The target was the cAMP receptor protein from Stappiaceae.

Target sequence: MPQDQLRPKCLEGSQSVSLPKGATVFRAGDPCRNFYLIESGSVRVDLMNSEGKSILLYRIGANETCVLTTSCLLSHESYSAEAVTESDVTALVIPANEFQARIASSEQFREIVFRSFSSRLTRLMAKVDEVSFASLNSRLAKRLLELAGKRDFVETTHERLAQDLGSAREVIGRKLTDWEKQGLIARHRGSIDILSRPALTVLCGQRD

Starting nanobody, numbered sequentially along the chain: EVQLVESGGGLVQAGGSLRLSCVASGIDISNDVLAWYRQPPGNERDWVATIYKDNTNYADSVKGRFTVSRDNAKNTLYLQMNSLEPEDTATYYCWDLFNNIWGQGTLVTVSS

Structure prediction before any mutation:
Amino acid sequence: MPQDQLRPKCLEGSQSVSLPKGATVFRAGDPCRNFYLIESGSVRVDLMNSEGKSILLYRIGANETCVLTTSCLLSHESYSAEAVTESDVTALVIPANEFQARIASSEQFREIVFRSFSSRLTRLMAKVDEVSFASLNSRLAKRLLELAGKRDFVETTHERLAQDLGSAREVIGRKLTDWEKQGLIARHRGSIDILSRPALTVLCGQRD
Amino acid sequence: EVQLVESGGGLVQAGGSLRLSCVASGIDISNDVLAWYRQPPGNERDWVATIYKDNTNYADSVKGRFTVSRDNAKNTLYLQMNSLEPEDTATYYCWDLFNNIWGQGTLVTVSS
């Protein structure tokens, strides 16, 4: 493939850098000073919690940009995640003031930035949903035990449980189906039997 | 205030060696990506080497001849240039990725 297909005209004059494997590109809390476009290699982006644990949000590969950098530059906020190279990486680096100027002046640059941003935002939203399911498990288990009290059954519907928890009926249904397969509950018309209170109690203790 | 100041450039004959220094102030060198670039006369600025902590990367044209290193106690980045060739003639700059700050440059001239 022709090498000039890797650097559109709207990116000419940008400073290129080669980063070694294991280099930090940005850290949580850093100000946004640069826009990065990856030409080769892979960058891993992790969300960090206050205890130093991390979860992978996404990877950035060739001809891609970072949605968090774009969001950060547009909102004038600090980074909420950490980015580290997983390989040797070649990237274009555009200072924040130049990024703003190019957004204003170049349709081609706008297209590159917003296409990449839209694609990555969709993947980020999917990851947030994935992380949230553990929290929903705890809340759903707690709610079932609250409604049951000392009894071994709850008179309720999937719709009512979804309303109680601020969730969609279909999400609650999937959770209850999974728990029924595991033998934790049994569903009936208008009611749910609690088959293992100890197991639901363990789920109540799961946080974050 | 973040500053980078290069020194150590000069005139050297082909096959010779020079060591460039870049003294950093206002940053913790151990936490930033730092790089050397060079701008040959009448040409664009070219990447030479990058260092992050103990990890380094080099342009193909300088591999085996140049070594980037740092001394955190002196807050200084070094470029050891060996087996110099006339094509290495350029103004050499250091660069801090996070702060997007360049030094003023130091001229290296390699005579044939």

All structures and effects on binding described here were predicted by computation, and none was measured experimentally.

## Thr50Val and Tyr52Phe

The first mutant removed two hydroxyls from the binder's CDR2 loop. Thr50 had hydrogen-bonded to the backbone of target Ser18 and rested on Pro20, while Tyr52 had covered target Gly22, Ala23 and Thr24, hydrogen-bonding to the last. The modelled interaction became much weaker, with no reliable pose. Both swaps roughly preserved shape, so lost hydrogen bonding was a plausible cause, though neither could be singled out.

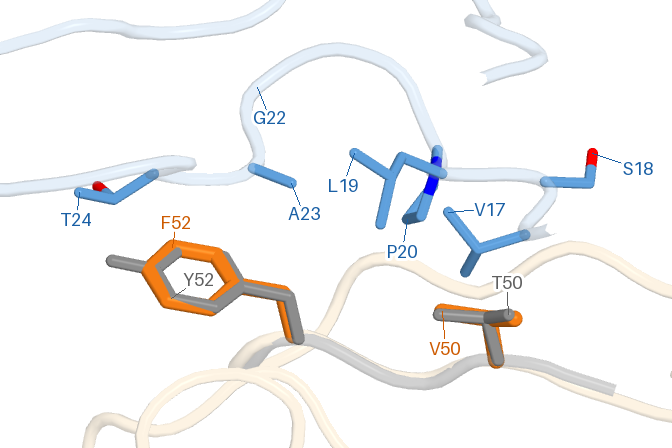
Tyr52Phe and Thr50Val beside target Ser18, Pro20 and Thr24, with old side chains gray, new ones orange and target residues blue. Here and below, any dashes link polar atoms that lie close in one sampled model; some don't hold up in repeat predictions, and the text doesn't count them.

## Tyr52Leu and Leu97Thr

Tyr52Leu replaced the ring over target Gly22 to Thr24. Leu97Thr changed a CDR3 residue that had packed against target Tyr36 and hydrogen-bonded through its backbone to Asn34. A large predicted loss followed. The model could not place this mutant confidently, leaving no contacts to explain the result.

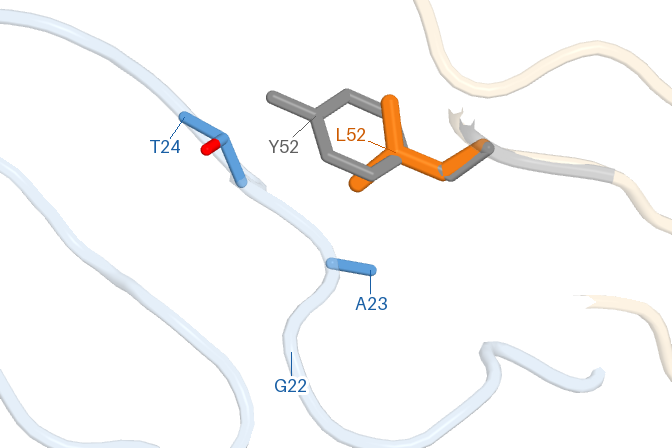
Tyr52Leu beside target Gly22, Ala23 and Thr24.

## Asn57Ile and Leu97Asn

Binder Asn57, in CDR2, had hydrogen-bonded to target Ser18 and touched Pro20. It became nonpolar, while Leu97, against target Tyr36, became polar. The pair was predicted to impair binding.

Ile57 spread across target Ser18, Leu19, Pro20 and Asp88. Asn97 kept the backbone bond but exchanged packing on target Tyr36 for a hydrogen bond, and binder Phe98 lost touch with target Val25. Burying an amide means stripping away its water, so the new bond may not have repaid the lost packing.

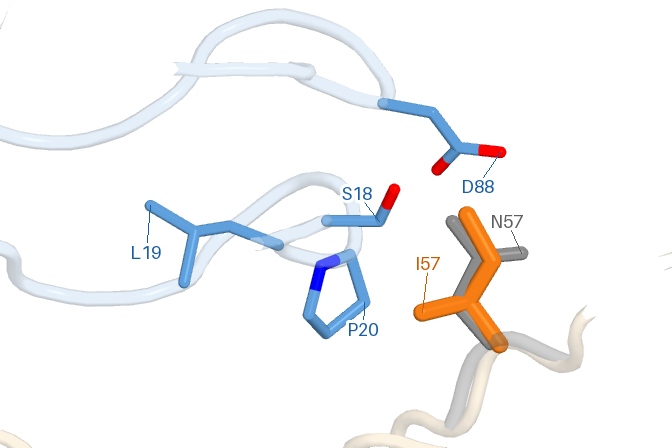
Asn57Ile among target Ser18, Leu19, Pro20 and Asp88.

## Tyr52Arg and Leu97Ala

These swaps put a positive charge where the binder's ring had covered target Gly22 to Thr24, and cut the leucine against target Tyr36 down to a methyl group. Predicted binding fell sharply, and no dependable pose emerged. A gap at position 97 or a poorly accommodated arginine could have been responsible.

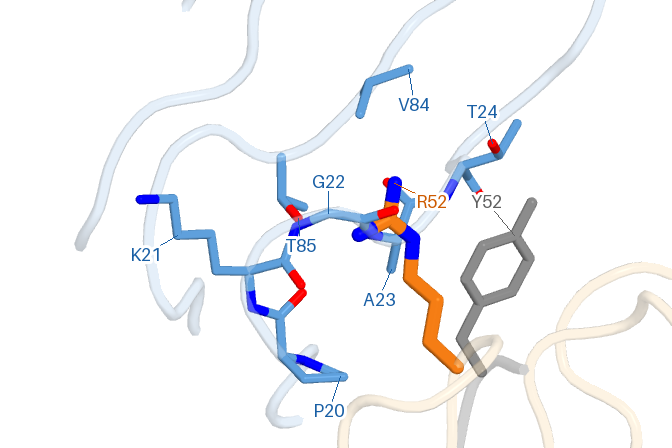
Tyr52Arg overlaid on the earlier design's pose, near target Pro20 to Thr24, Val84 and Thr85.

## Leu97Arg and Phe98Ser

Two neighbouring hydrophobic residues in CDR3 changed together: Leu97, against target Tyr36, and Phe98, against target Thr24, Val25 and Arg27. The mutant was predicted to impair binding severely and had no convincing placement. Bringing a charge toward a largely nonpolar patch while shrinking its neighbour probably left the loop poorly matched.

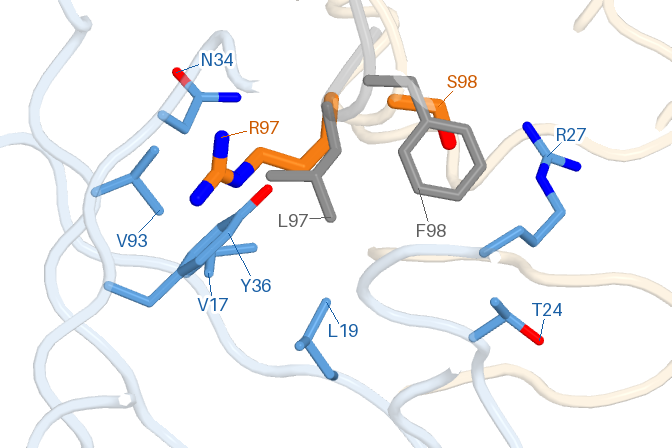
Leu97Arg and Phe98Ser overlaid on the earlier design's pose, near target Val17, Leu19, Thr24, Arg27 and Tyr36.

## Thr50Asn and Asn99Ala

Binder Thr50 had hydrogen-bonded to the backbone of target Ser18, and Asn99, in CDR3, to target Arg33. Swapping both made the modelled interaction far weaker, with the pose unresolved. Alanine has no hydrogen-bonding side chain, and asparagine holds its polar atoms farther out than threonine, so both bonds may have suffered.

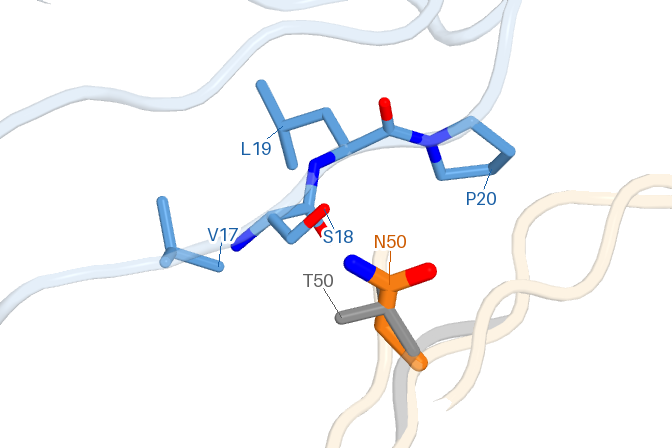
Thr50Asn overlaid on the earlier design's pose, beside target Val17 to Pro20.

## Asn57Leu and Asn100Ser

Binder Asn57 had contacted target Ser18 and Pro20, while Asn100, in CDR3, had touched and hydrogen-bonded to target Asn34. Replacing them gave a large predicted gain, and this mutant became the best design so far.

Leu57 packed against target Ser18, Leu19, Pro20 and Asp88. Ser100 kept the bond to target Asn34 and touched Arg33, and binder Tyr37 added packing on target Ser16. Broader nonpolar coverage at 57 probably helped, although neither swap was tested alone. Isoleucine had reached the same four residues in a losing mutant, so its partner swap or its different branching may have mattered there.

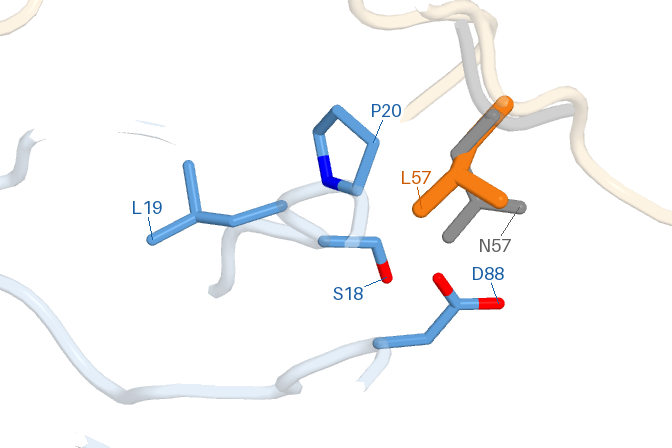
Asn57Leu among target Ser18, Leu19, Pro20 and Asp88.

## Ser100Tyr

The binder's new serine, next to target Arg33 and Asn34, was enlarged to an aromatic residue. This single swap was predicted to improve binding and was carried forward.

Tyr100 gave up the hydrogen bond but reached target Gln15, Val93 and Pro95. Elsewhere, binder Val33 met target Leu19, Trp95 met target Gln15, and Tyr52 bonded to target Arg27, while Tyr37 lost its packing on target Ser16. The broad ring probably covered surface that serine was too short to reach.

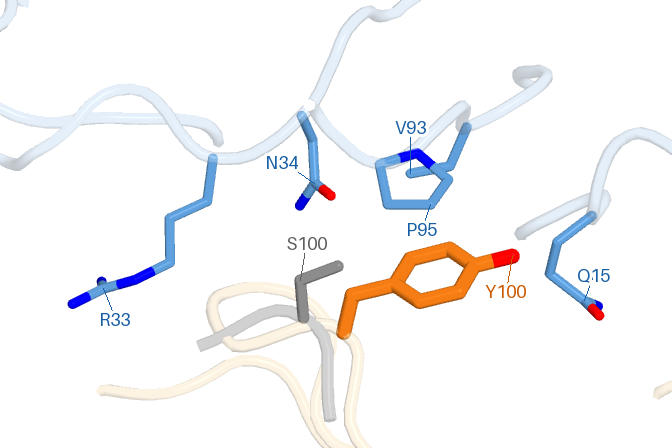
Ser100Tyr near target Gln15, Arg33, Asn34, Val93 and Pro95.

## Tyr100Gln

A flexible amide replaced the binder ring spanning target Gln15, Val93 and Pro95. The modelled interaction got much weaker. Gln100 hydrogen-bonded to target Asn34 and touched Pro95, but missed Gln15 and Val93, and binder Tyr52 lost its bond to target Arg27. Regaining a polar contact was apparently a poor exchange for the ring's coverage.

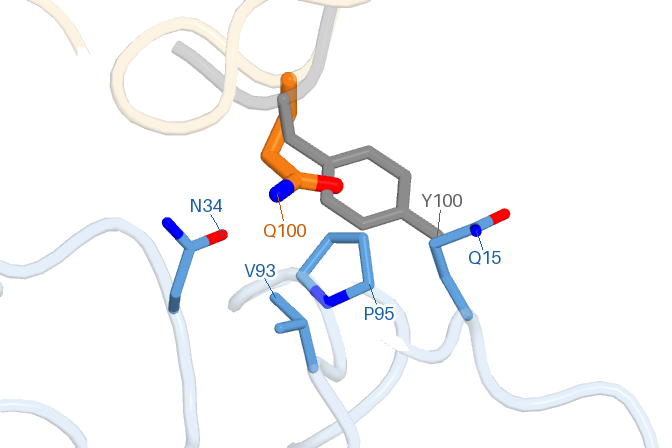
Tyr100Gln near target Gln15, Asn34, Val93 and Pro95.

## Phe98Asp

Binder Phe98, which lay against target Thr24, Val25 and Arg27, became short and acidic. The result was a predicted loss. Asp98 only grazed target Arg33 and Asn34 and formed no salt bridge with either nearby arginine. It seemed to surrender the ring's contacts without gaining useful replacements.

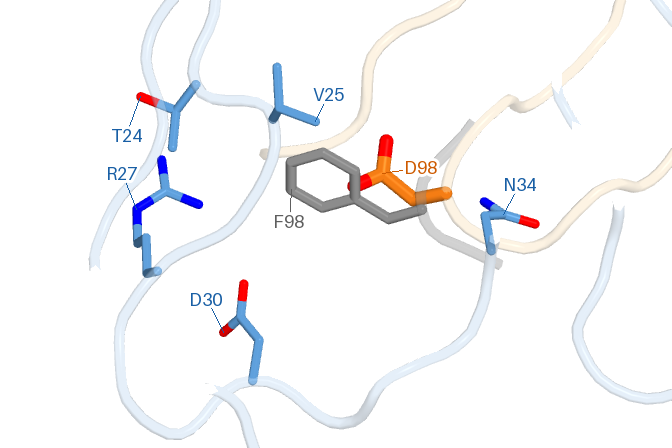
Phe98Asp near target Thr24, Val25, Arg27, Asp30 and Asn34.

## Tyr52Gln and Phe98Gln

Both binder rings flanking target Thr24 became glutamines. Tyr52 had been touching target Ala23 and Thr24 and bonding to Thr24 and Arg27, while Phe98 covered target Thr24, Val25 and Arg27. The modelled interaction got stronger, making this the best design so far.

Gln52 retained the packing and bonded to the backbone of target Thr24. Gln98 bonded to the backbone of target Thr24 and Val25. A loop can leave backbone groups available, and glutamine's long, neutral side chain, able to donate and accept hydrogen bonds, seemed well suited to them. How the credit divided between the swaps was unknown.

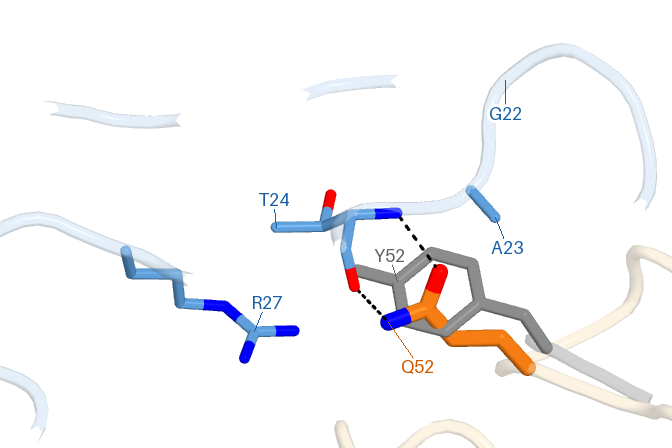
Tyr52Gln beside target Gly22, Ala23, Thr24 and Arg27.

## Gln52Ile and Gln98Arg

The two binder glutamines bonded to the backbone of target Thr24 and Val25 were swapped in turn. This was predicted to impair binding. Ile52 touched target Pro20 and Ala23, while Arg98 sat close to target Arg33. Repulsion between the arginines, together with the lost backbone bonds, offered a likely explanation.

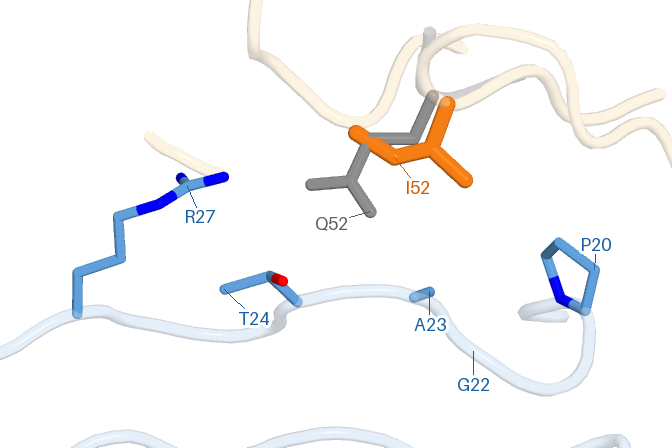
Gln52Ile near target Pro20, Gly22, Ala23, Thr24 and Arg27.

## Thr50Phe

Binder Thr50, bonded to the backbone of target Ser18 and resting on Pro20, was now changed alone. A large predicted loss resulted. Phe50 packed against target Leu19, Pro20 and Ala23 but lacked the hydrogen bond, and binder Leu57 lost contact with target Leu19 and Asp88. The ring probably crowded a site suited to a small hydroxyl-bearing residue.

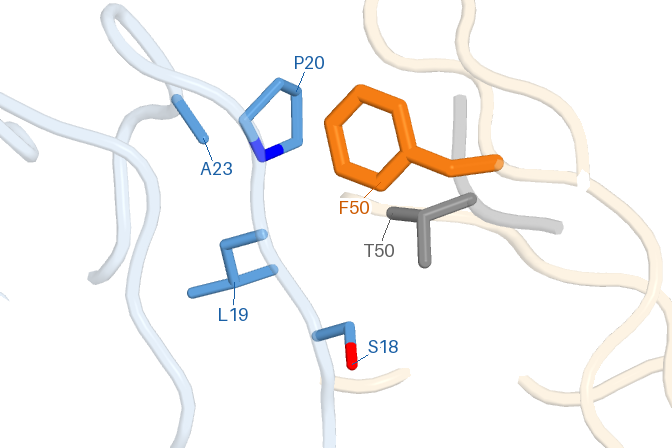
Thr50Phe beside target Ser18, Leu19, Pro20 and Ala23.

## Asn31Asp and Tyr100Leu

Binder Asn31, in CDR1, had bonded through its backbone to target Arg27, and Tyr100 by now touched target Gln15, Asn34, Val93 and Pro95. With both swapped, the modelled interaction weakened.

Asp31 kept the backbone bond, but Leu100 reached only target Asn34 and Pro95. Binder Tyr37 also lost packing on target Gln15, as did Trp95 on target Val93. Position 100 was the likelier cause, suggesting that hydrophobicity without the ring's reach was insufficient.

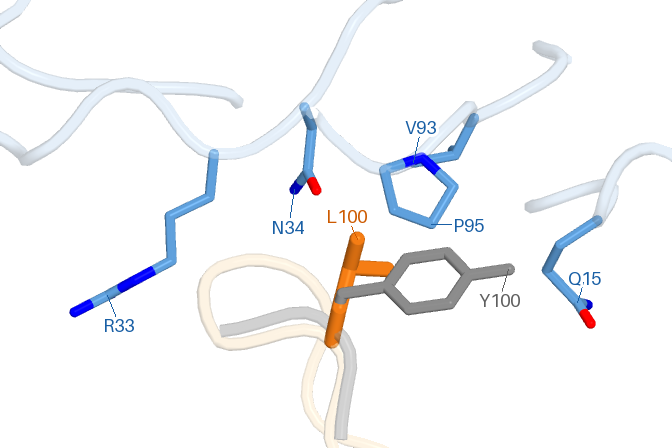
Tyr100Leu near target Gln15, Arg33, Asn34, Val93 and Pro95.

## Asn55Ile and Leu97Glu

Binder Asn55, in CDR2, had touched target Pro20 and bonded to the backbone of Lys21. Leu97 now lay against both target Tyr36 and Val93. The swaps were predicted to impair binding greatly, and no trustworthy pose remained. Isoleucine could not supply a side-chain hydrogen bond, and glutamate put charge on a nonpolar patch; either might have been costly.

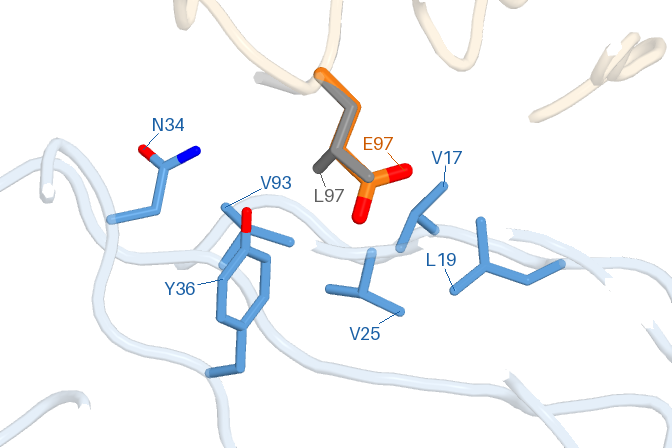
Leu97Glu overlaid on the earlier design's pose, near target Val17, Leu19, Tyr36 and Val93.

## Gln52Leu and Thr56Ile

Binder Gln52 had packed on target Ala23 and Thr24 and bonded to the latter's backbone, whereas Thr56, also in CDR2, only brushed target Pro20. The modelled interaction became far weaker. Leu52 touched just target Ala23, and Ile56 made no lasting contact. These modest changes did not readily explain so large a loss.

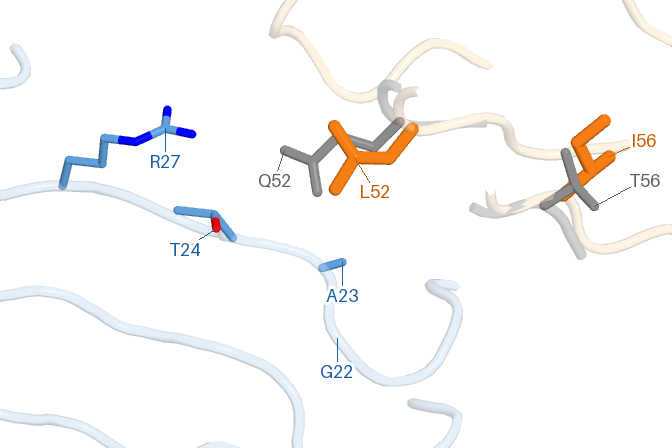
Gln52Leu and Thr56Ile, shown with target Gly22, Ala23, Thr24 and Arg27.

## Asn31Asp and Leu97Val

The swap at binder Asn31, backbone-bonded to target Arg27, was paired with a shortening of Leu97, against target Tyr36 and Val93. Predicted binding was essentially unchanged, and the mutant was not kept.

Asp31 only skimmed target Arg27. Val97 shifted its packing to target Val17 and kept the backbone bond to Asn34, to which binder Gln98 also bonded. Binder Tyr37 and Tyr100 both lost target Gln15. Gains and losses may have cancelled, with valine still supplying nonpolar contact.

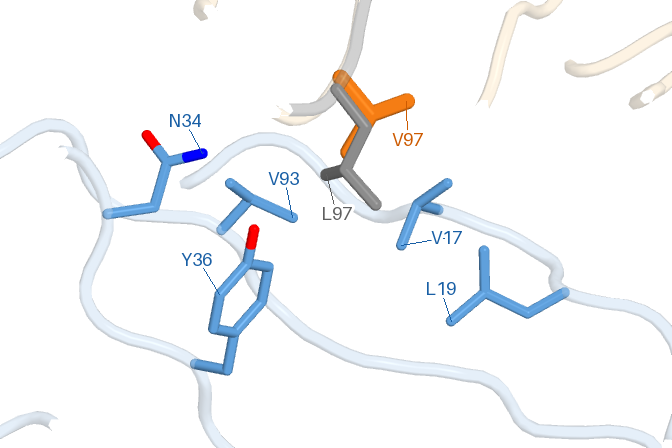
Leu97Val near target Val17, Leu19, Asn34, Tyr36 and Val93.

## Gln52Gly and Leu57Met

Gln52Gly removed the binder side chain at target Ala23 and Thr24, while Leu57Met changed the one covering target Ser18, Leu19, Pro20 and Asp88. The modelled interaction stayed about level, so the best design so far stood.

Met57 covered the same four residues, Gly52 made no persistent contact, and binder Val33 lost target Leu19. Unless methionine concealed a loss, Gln52's contacts were dispensable, which hinted that Gln98 mattered more in the earlier glutamine pair.

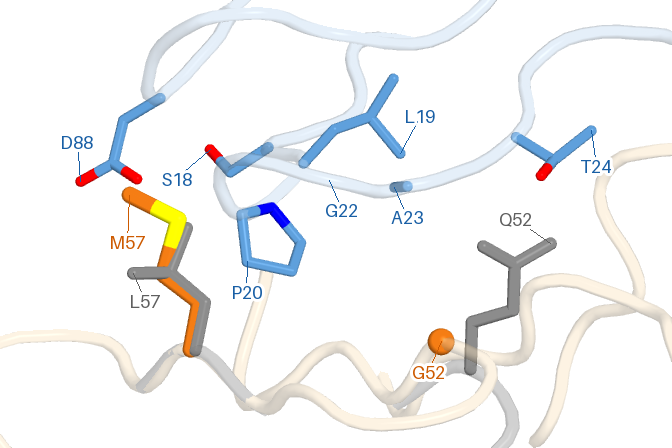
Leu57Met and Gln52Gly, shown with target Ser18 to Pro20, Gly22 to Thr24 and Asp88.

## The final design

The best design overall carried Tyr52Gln, Asn57Leu, Phe98Gln and Asn100Tyr. It had a confidently modelled interface and a large predicted gain over the starting nanobody.

Final sequence: EVQLVESGGGLVQAGGSLRLSCVASGIDISNDVLAWYRQPPGNERDWVATIQKDNTLYADSVKGRFTVSRDNAKNTLYLQMNSLEPEDTATYYCWDLQNYIWGQGTLVTVSS

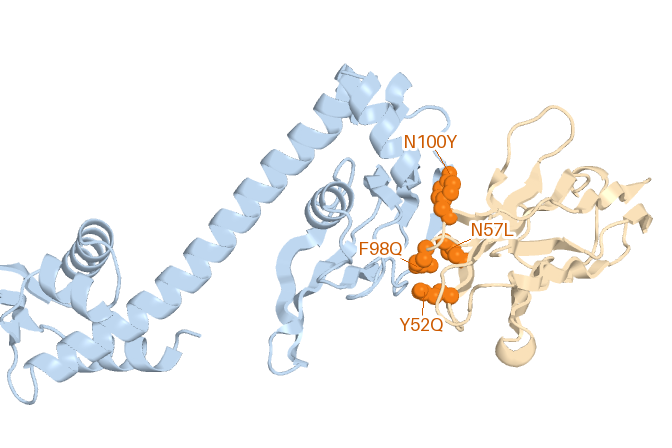
The whole final complex, with the target pale blue, the binder pale orange and side chains that differ from the start as orange spheres.

## What the predictions favored

The clearest preferences came from single swaps. At binder position 100, the predictions favored tyrosine spanning target Gln15, Val93 and Pro95. At 50, they favored keeping the small threonine bonded to the backbone of target Ser18.

Paired swaps gave less certain support to leucine or methionine at 57, over target Ser18 to Pro20, and to leucine or valine at 97, near target Val17, Tyr36 and Val93. At 98, they favored neutral glutamine reaching the backbone of target Thr24 and Val25. Position 52 accepted glutamine or glycine, although mutants with phenylalanine, leucine, isoleucine or arginine there all fared worse.

The final model also relied on binder Tyr37, Trp47, Trp95 and Trp102 for contact with the target's strands, though none was varied. Asn55 and Asn99 supplied hydrogen bonds and were replaced only in losing pairs.

The predictions argued against bulk at 50, polar or very small residues at 97, either charge at 98, and giving up the ring at 100. Overall, they favored nonpolar coverage of the target's hydrophobic patches, combined with neutral hydrogen-bonding groups aimed at its accessible backbone.